# A minibinder against the thioesterase PaaI

The starting design was a helical minibinder of 84 residues, set against the strands and neighbouring loops of the bacterial hydroxyphenylacetyl-CoA thioesterase PaaI.

Target sequence: MTAEEKAYKVVSKMYDNDPFSQWLGIERLEVGPGHCRLRMKIRREMLNGFAIVHGGITFSLADSAFAFASNSRGRHAVSIDTSISHMVSLKNGDIITATAIEEQLGHRIGHYRVEVRNEAEEMVALFRGIVYRKSQEWEV

Starting design: SVLIQIIEVLKEILALLKAQGHSFMYDVMQEELAMAEDAYAKGLEAENREAFLELLRELRKMKKHLEKGGDPIEFLKHDNDKDN

Here is the predicted structure of the unmutated complex.
């Protein structure tokens, strides 16, 4: 099994068992070993009472991209630290794309950056995450 | 055996994590213990010895950090091993 085939199968298994990512309406644009690119559209129910997009929505898209990228090499990986900075506001109907990139990969620790961009290619959020890589492998 | 030493250190780490109230990392390390016990039962030590020695070394560092009252998440974030 190639690294690309493994990444696809692991992320498919993760997504198929992830009703939250499915509820967000996440489309998987690209999946590979240590990286992934997701897209979603902002919907009315994702706004707070001031018609402002909940920051948790943007976080959740980035977190899914982080989870898929960090597990895509075949070992189970669990998030131990995450942070996000918000830069550009979002409104109902906006389409956002999260690109997860592996910054550093060690035997037990992986570091990832997720850039979230709108259709104008403005960075609307920057996410960083750290995983602990477990000994357990995905069965795919 | 390297795997028996790994199992023993993981049990000590679990005791420290439980005593210090680190329930998230307790659950993570409990799964690592289960995997080590499975590897021992399957006789996987010989063909994976180098990887198990490295794991044992890292687990001993974590144990020492916890014995000093250090936070397990901070240990993992700032562990100064060859992977950083």
């Amino acid at each position: 099994m190639t690294a690309e085939e493994k990444a696809y199968k692991v992320v498919s298994k993760m997504y198929d068992n992830d009703p939250f990512s499915q509820w967000l309406g996440i489309e998987r644009l690209e999946v590979g070993p240590g990286h992934c690119r997701l897209r979603m559209k902002i919907r009315r129910e994702m706004l707070n009472g001031f018609a402002i997009v909940h920051g948790g929505i943007t976080f959740s898209l980035a977190d899914s991209a982080f989870a898929f990228a960090s597990n895509s090499r075949g070992r189970h990986a669990v998030s131990i630290d995450t942070s996000i900075s918000h830069m550009v506001s979002l409104k109902n109907g906006d389409i956002i794309t999260a690109t997860a990139i592996e910054e550093q990969l060690g035997h037990r620790i992986g570091h990832y950056r997720v850039e979230v961009r709108n259709e104008a290619e403005e960075m609307v959020a920057l996410f960083r995450g750290i995983v602990y890589r477990k000994s357990q492998e995905w069965e795919v | 055996s390297v795997l028996i030493q790994i199992i023993e250190v993981l049990k000590e780490i679990l005791a420290l994590l439980k005593a210090q109230g680190h329930s998230f990392m307790y659950d993570v390390m409990q799964e690592e213990l289960a995997m080590a016990e499975d590897a021992y039962a399957k006789g996987l030590e010989a063909e994976n010895r180098e990887a198990f020695l490295e794991l044992l070394r890292e687990l001993r560092k974590m144990k020492k950090h916890l014995e000093k009252g250090g936070d397990p998440i901070e240990f993992l974030k700032h562990d100064n091993d060859k992977d950083n």

Binder helix 2 lay along target V78, Y132 and the loop from K134 to Q136. Helix 4 covered target strand residues I80, D81, I109, I130 and Y132, and the binder's tail reached target G106 and H107.

All structures and binding effects described here were computed, and none was measured in a laboratory. Each design added mutations to the incumbent, the best binder up to that point.

## Helix 4 and the surrounding positions

The first design was K77->Q + N84->Y. Binder K77 had rested against target I130 and formed a salt bridge with target D81, while N84 had no stable partner. As for this pair, the binder ended up binding worse in the prediction. It could not be placed reliably on the target. Loss of the salt bridge was a plausible cause, although the two mutations were not separated.

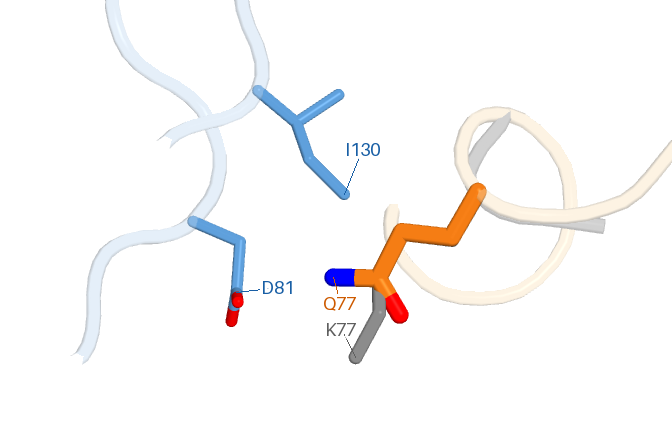
K77->Q beside target D81 and I130, with the old side chain gray, the new one orange and target residues blue. These views use one predicted model apiece and draw its polar contacts as dashes; the discussion ignores those that don't recur across predictions.

L59->G removed a helix 3 side chain that had no lasting contact with the target. The prediction marked it as probably neutral. Glycine made no contact either, and binder M29 came away from target Y132, apparently at little cost.

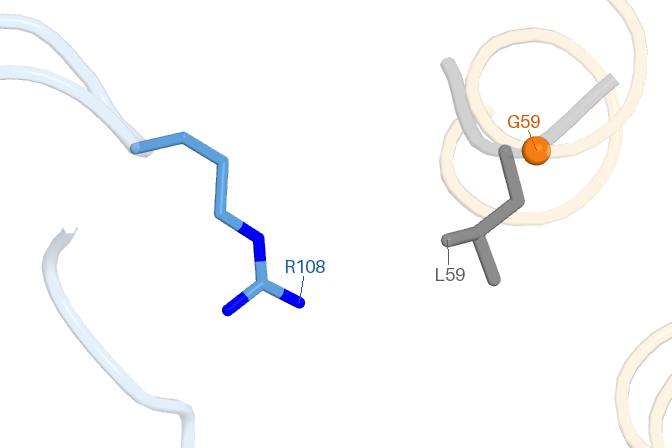
L59->G, shown with target R108.

K77->Y changed only the lysine that met target D81 and I130. For this binder, predicted association was disfavored relative to the incumbent, and no dependable pose emerged. Tyrosine offers packing surface but, like glutamine, no positive charge, which suggested that the charge mattered opposite the target's aspartate.

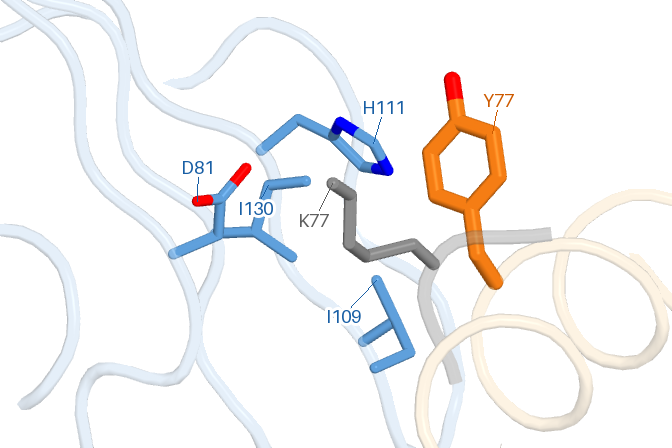
K77->Y among target D81, I109, H111 and I130.

L76->I altered a leucine nestled against target I80, I109 and Y132. In silico, affinity declined relative to the incumbent, and the binder's placement became uncertain. Isoleucine is the same size as leucine but branches nearer the backbone, so shape probably mattered at this hydrophobic patch.

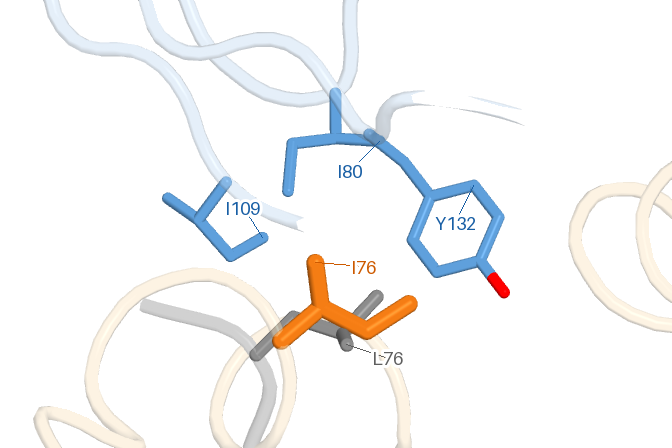
L76->I, overlaid on the earlier design's pose, with target I80, I109 and Y132.

## The target loops and the strands beside them

In E32->T + F75->E, the original glutamate had leaned on target Y132 and hydrogen-bonded to S135, including its backbone. Binder F75 had no regular target contact. The computed verdict was an impaired binder, with no trustworthy pose. Threonine may have been too short to reach the loop, or the new charge at position 75 may have disturbed helix 4.

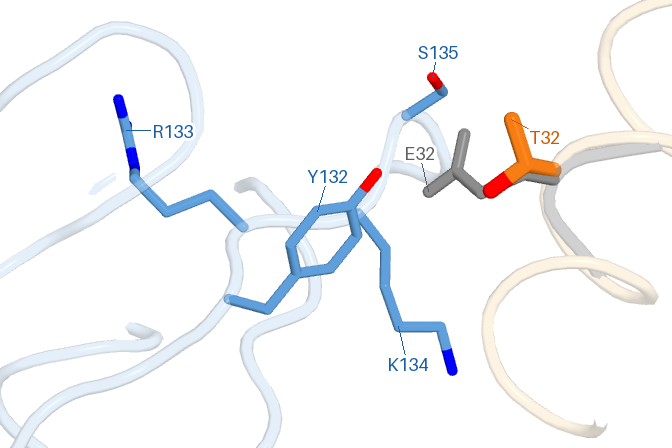
E32->T, overlaid on the earlier design's pose, with target Y132 through S135.

I73->S + D83->Y replaced an isoleucine lying on target I80 and an aspartate that touched target G106 and hydrogen-bonded to the H107 backbone. With these mutations, modelled association seemed to deteriorate. No clear binding arrangement remained, and losing either the nonpolar contact or the hydrogen bond could have been responsible.

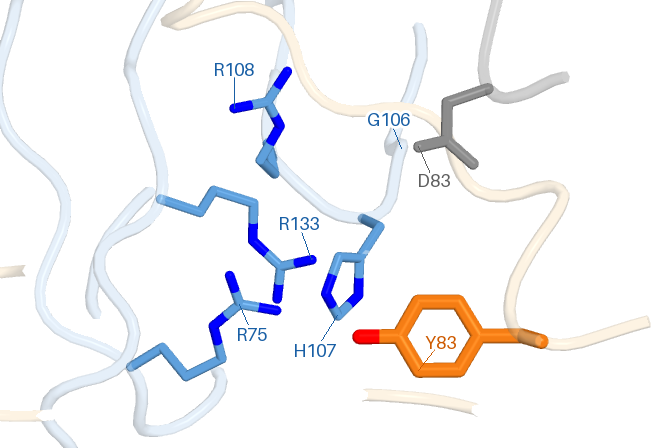
D83->Y, overlaid on the earlier design's pose, near target G106, H107 and R108.

L55->D changed a helix 3 leucine that only grazed target R108. As for this mutation, the binder ended up with far better predicted binding, and the design became the incumbent. D55 formed a salt bridge with target R108 and a hydrogen bond with H107. Matching an acid to this basic loop likely explained the gain, even though binder E31 lost its packing against target K134.

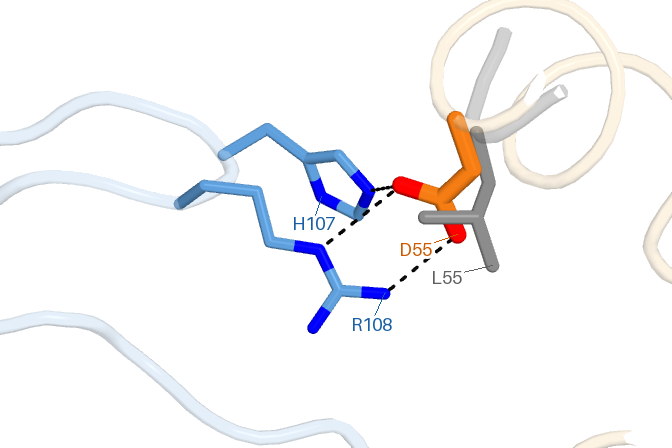
L55->D beside target H107 and R108.

E31->D shortened the acid that still formed a salt bridge with target K134. The change was computed to be probably neutral and was not kept. D31 retained the bridge, and both it and binder E32 now pressed against that lysine. Either acid appeared able to serve here.

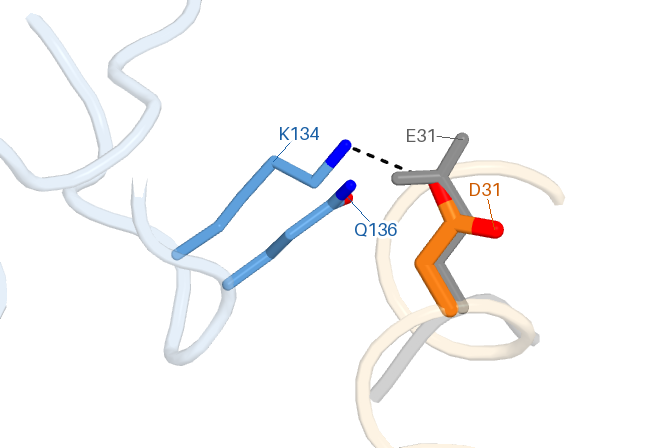
E31->D with target K134 and Q136.

L76->V + D81->N changed the leucine on target I80, I109 and Y132, along with the binder's own D81, which brushed target G106 and I109. For the binder carrying both, predicted association was strongly disfavored relative to the incumbent. V76 no longer reached target Y132, N81 had no stable contact, and binder M35 left target Q136. Valine branches near the backbone as isoleucine does, making position 76 the likelier cause, though not a proven one.

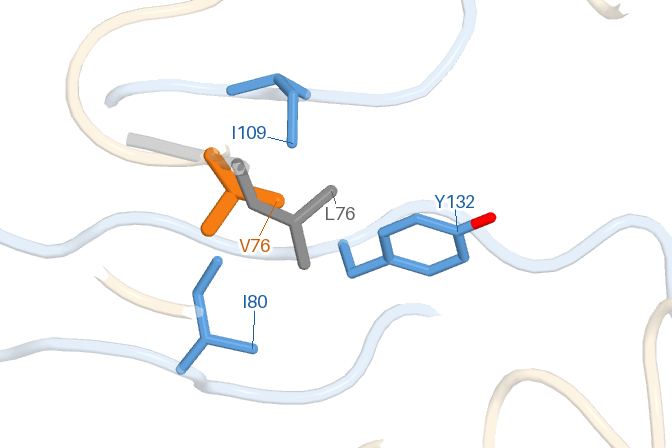
L76->V with target I80, I109 and Y132.

E58->M + D79->Y replaced a glutamate without a steady partner and an aspartate that skimmed target I109. In silico, affinity improved, and this design became the incumbent. M58 lay against target R108, while Y79 remained only marginally in touch with I109. Methionine may have benefited from the nonpolar stretch of the arginine side chain, but neither mutation was tested alone.

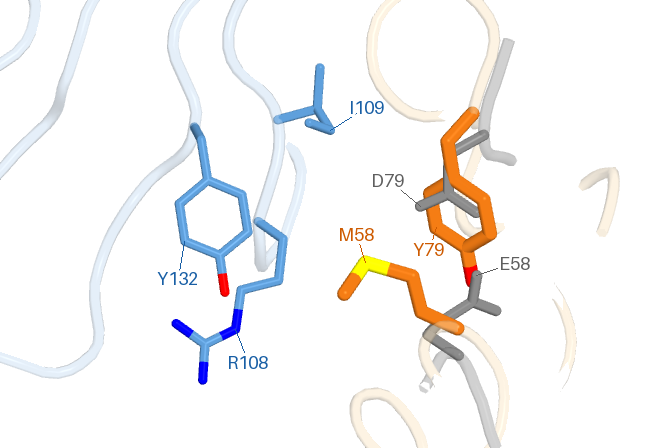
E58->M + D79->Y with target R108, I109 and Y132.

## Along helices 2 and 4

S23->T + E37->Q involved two helix 2 residues with no persistent target contacts. The predicted verdict was an equivalent binder, so the incumbent stayed. Neither replacement engaged the target, which probably explained the lack of effect.

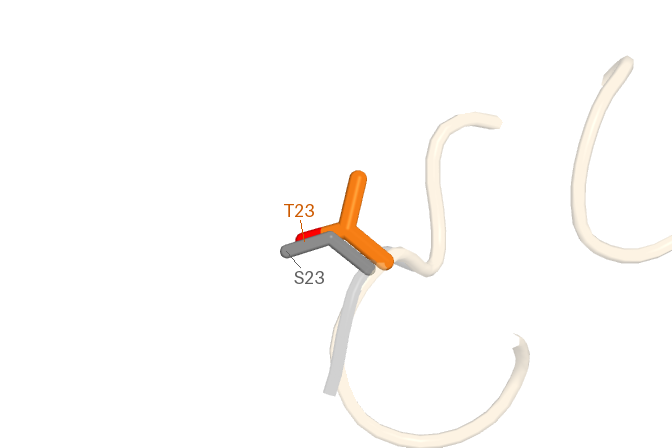
S23->T, with no target residue near enough to draw.

Before I73->V + D81->T, binder I73 sat on target I80, and binder D81 by then hydrogen-bonded to the backbone of target H107. With this pair, modelled association seemed to hold, and the incumbent was retained. V73 still met target I80, whereas T81 lost the hydrogen bond. A smaller nonpolar residue thus appeared sufficient at position 73, and that bond dispensable.

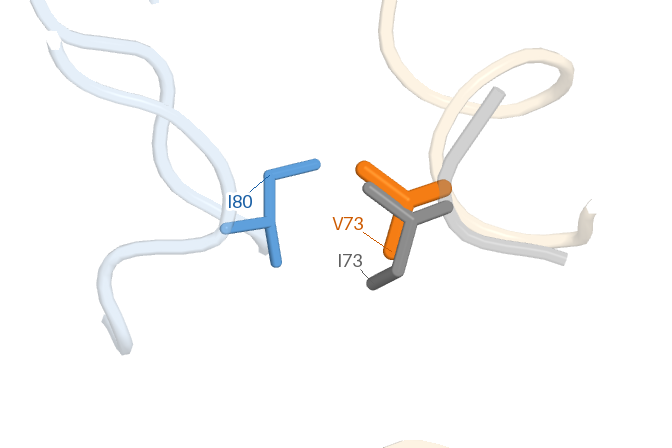
I73->V beside target I80.

V28->I + L76->M changed two residues touching target Y132, the leucine also meeting I80 and I109. As for this design, it ended up with predicted binding about as good as before and was not adopted. Both replacements kept those contacts. Methionine, flexible and unbranched, presumably fitted position 76 in a way that isoleucine and valine could not.

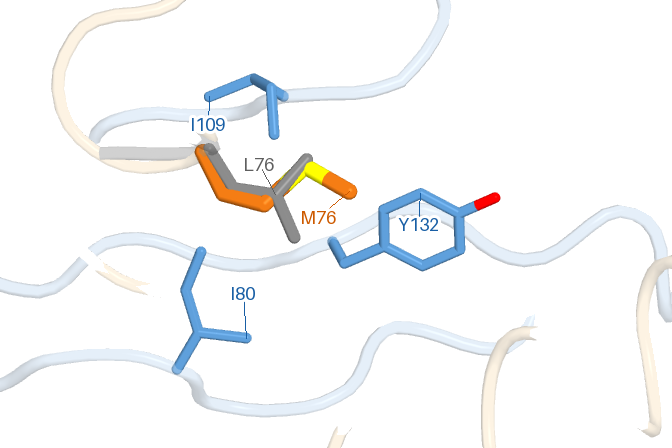
L76->M with target I80, I109 and Y132.

## Helices 2 and 3 at the target loops

E54->K + M58->F replaced a glutamate in glancing contact with target H107 and the methionine on target R108. The prediction read as probably neutral, leaving the incumbent in place. K54 settled against target H107, and F58 spanned R108 and Y132. Target Y132 gained a hydrogen bond from binder E32 but lost contact with binder L76, so gains and losses may have cancelled.

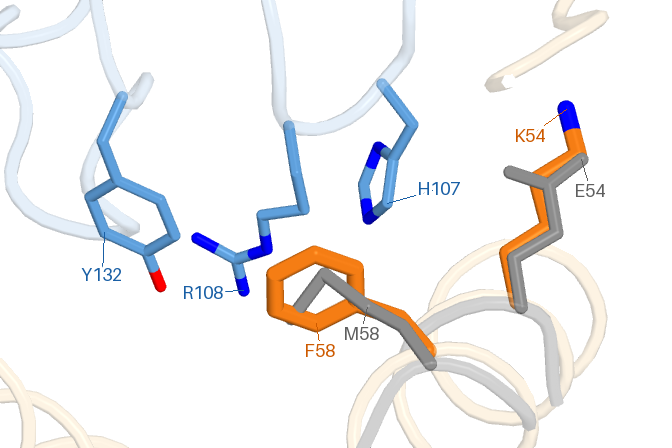
E54->K + M58->F with target H107, R108 and Y132.

M35->A + E54->L changed a methionine resting on target S135 and the same glutamate near target H107. For the binder carrying them, predicted association was favored over the incumbent, which it replaced. L54 packed against the histidine, while A35 only brushed the serine. Nonpolar cover for target H107 may have helped, but lysine had also packed there without a net gain, and trimming M35 could have contributed.

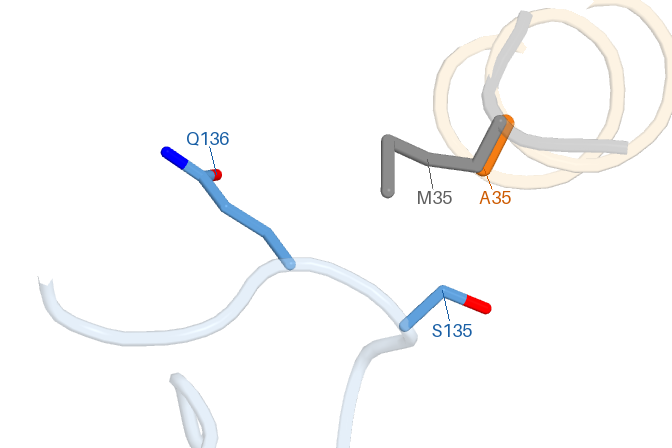
M35->A beside target S135 and Q136.

M29->I + D55->Q altered a methionine on target Y132 and the aspartate bonded to target H107 and R108. In silico, affinity declined relative to the incumbent. Q55 touched and hydrogen-bonded to target R108, but lacked the salt bridge and the H107 bond. I29 lost target contact, and a hydrogen bond from the binder A51 backbone to target H107 also disappeared. Binder F24 gained contact with target V78, and binder E32 a hydrogen bond to target Y132. The missing charge was a likely cause, given the effect of L55->D alone, although I29 may have shared the blame.

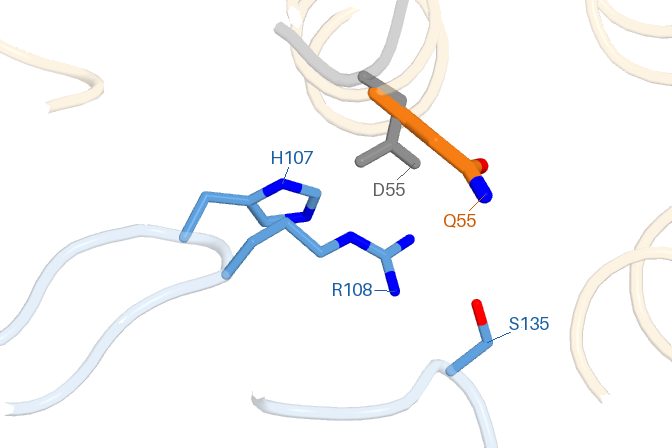
D55->Q with target H107, R108 and S135.

## The whole interface

The best design overall carried M35->A + E54->L + L55->D + E58->M + D79->Y. It was predicted to bind far better than the start, with a confidently modelled interface.

Final design: SVLIQIIEVLKEILALLKAQGHSFMYDVMQEELAAAEDAYAKGLEAENREAFLLDLRMLRKMKKHLEKGGDPIEFLKHYNDKDN

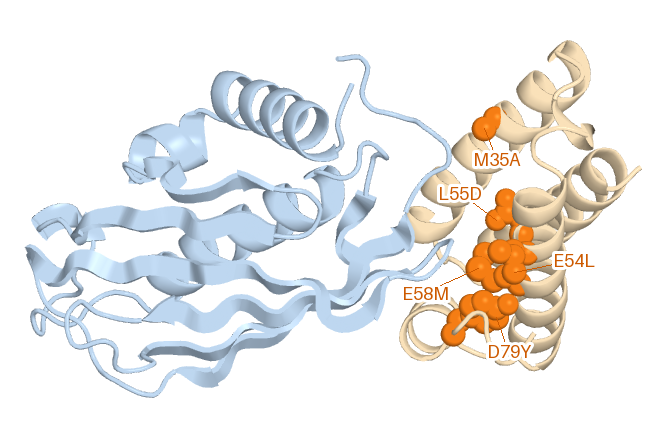
The final complex, with the target pale blue, the binder pale orange and side chains that differ from the start as orange spheres.

At the target's H107 and R108 loop, the predictions favored aspartate at binder position 55, the only gain traced to a single mutation. They also favored leucine at 54 and methionine at 58 around it, though each arrived with another change. Over the target strands, they favored leucine or methionine at binder 76, isoleucine or valine at 73, and lysine at 77 opposite target D81. On helix 2, the best design kept nonpolar residues at 28 and 29 against target Y132, an acid at 31 for target K134, and glutamate at 32 to reach target S135 and R108.

The predictions argued against isoleucine or valine at binder 76 and against removing the charge at 55 or 77. More tentatively, since the evidence came only from paired mutations, they disfavored threonine at 32 and serine at 73.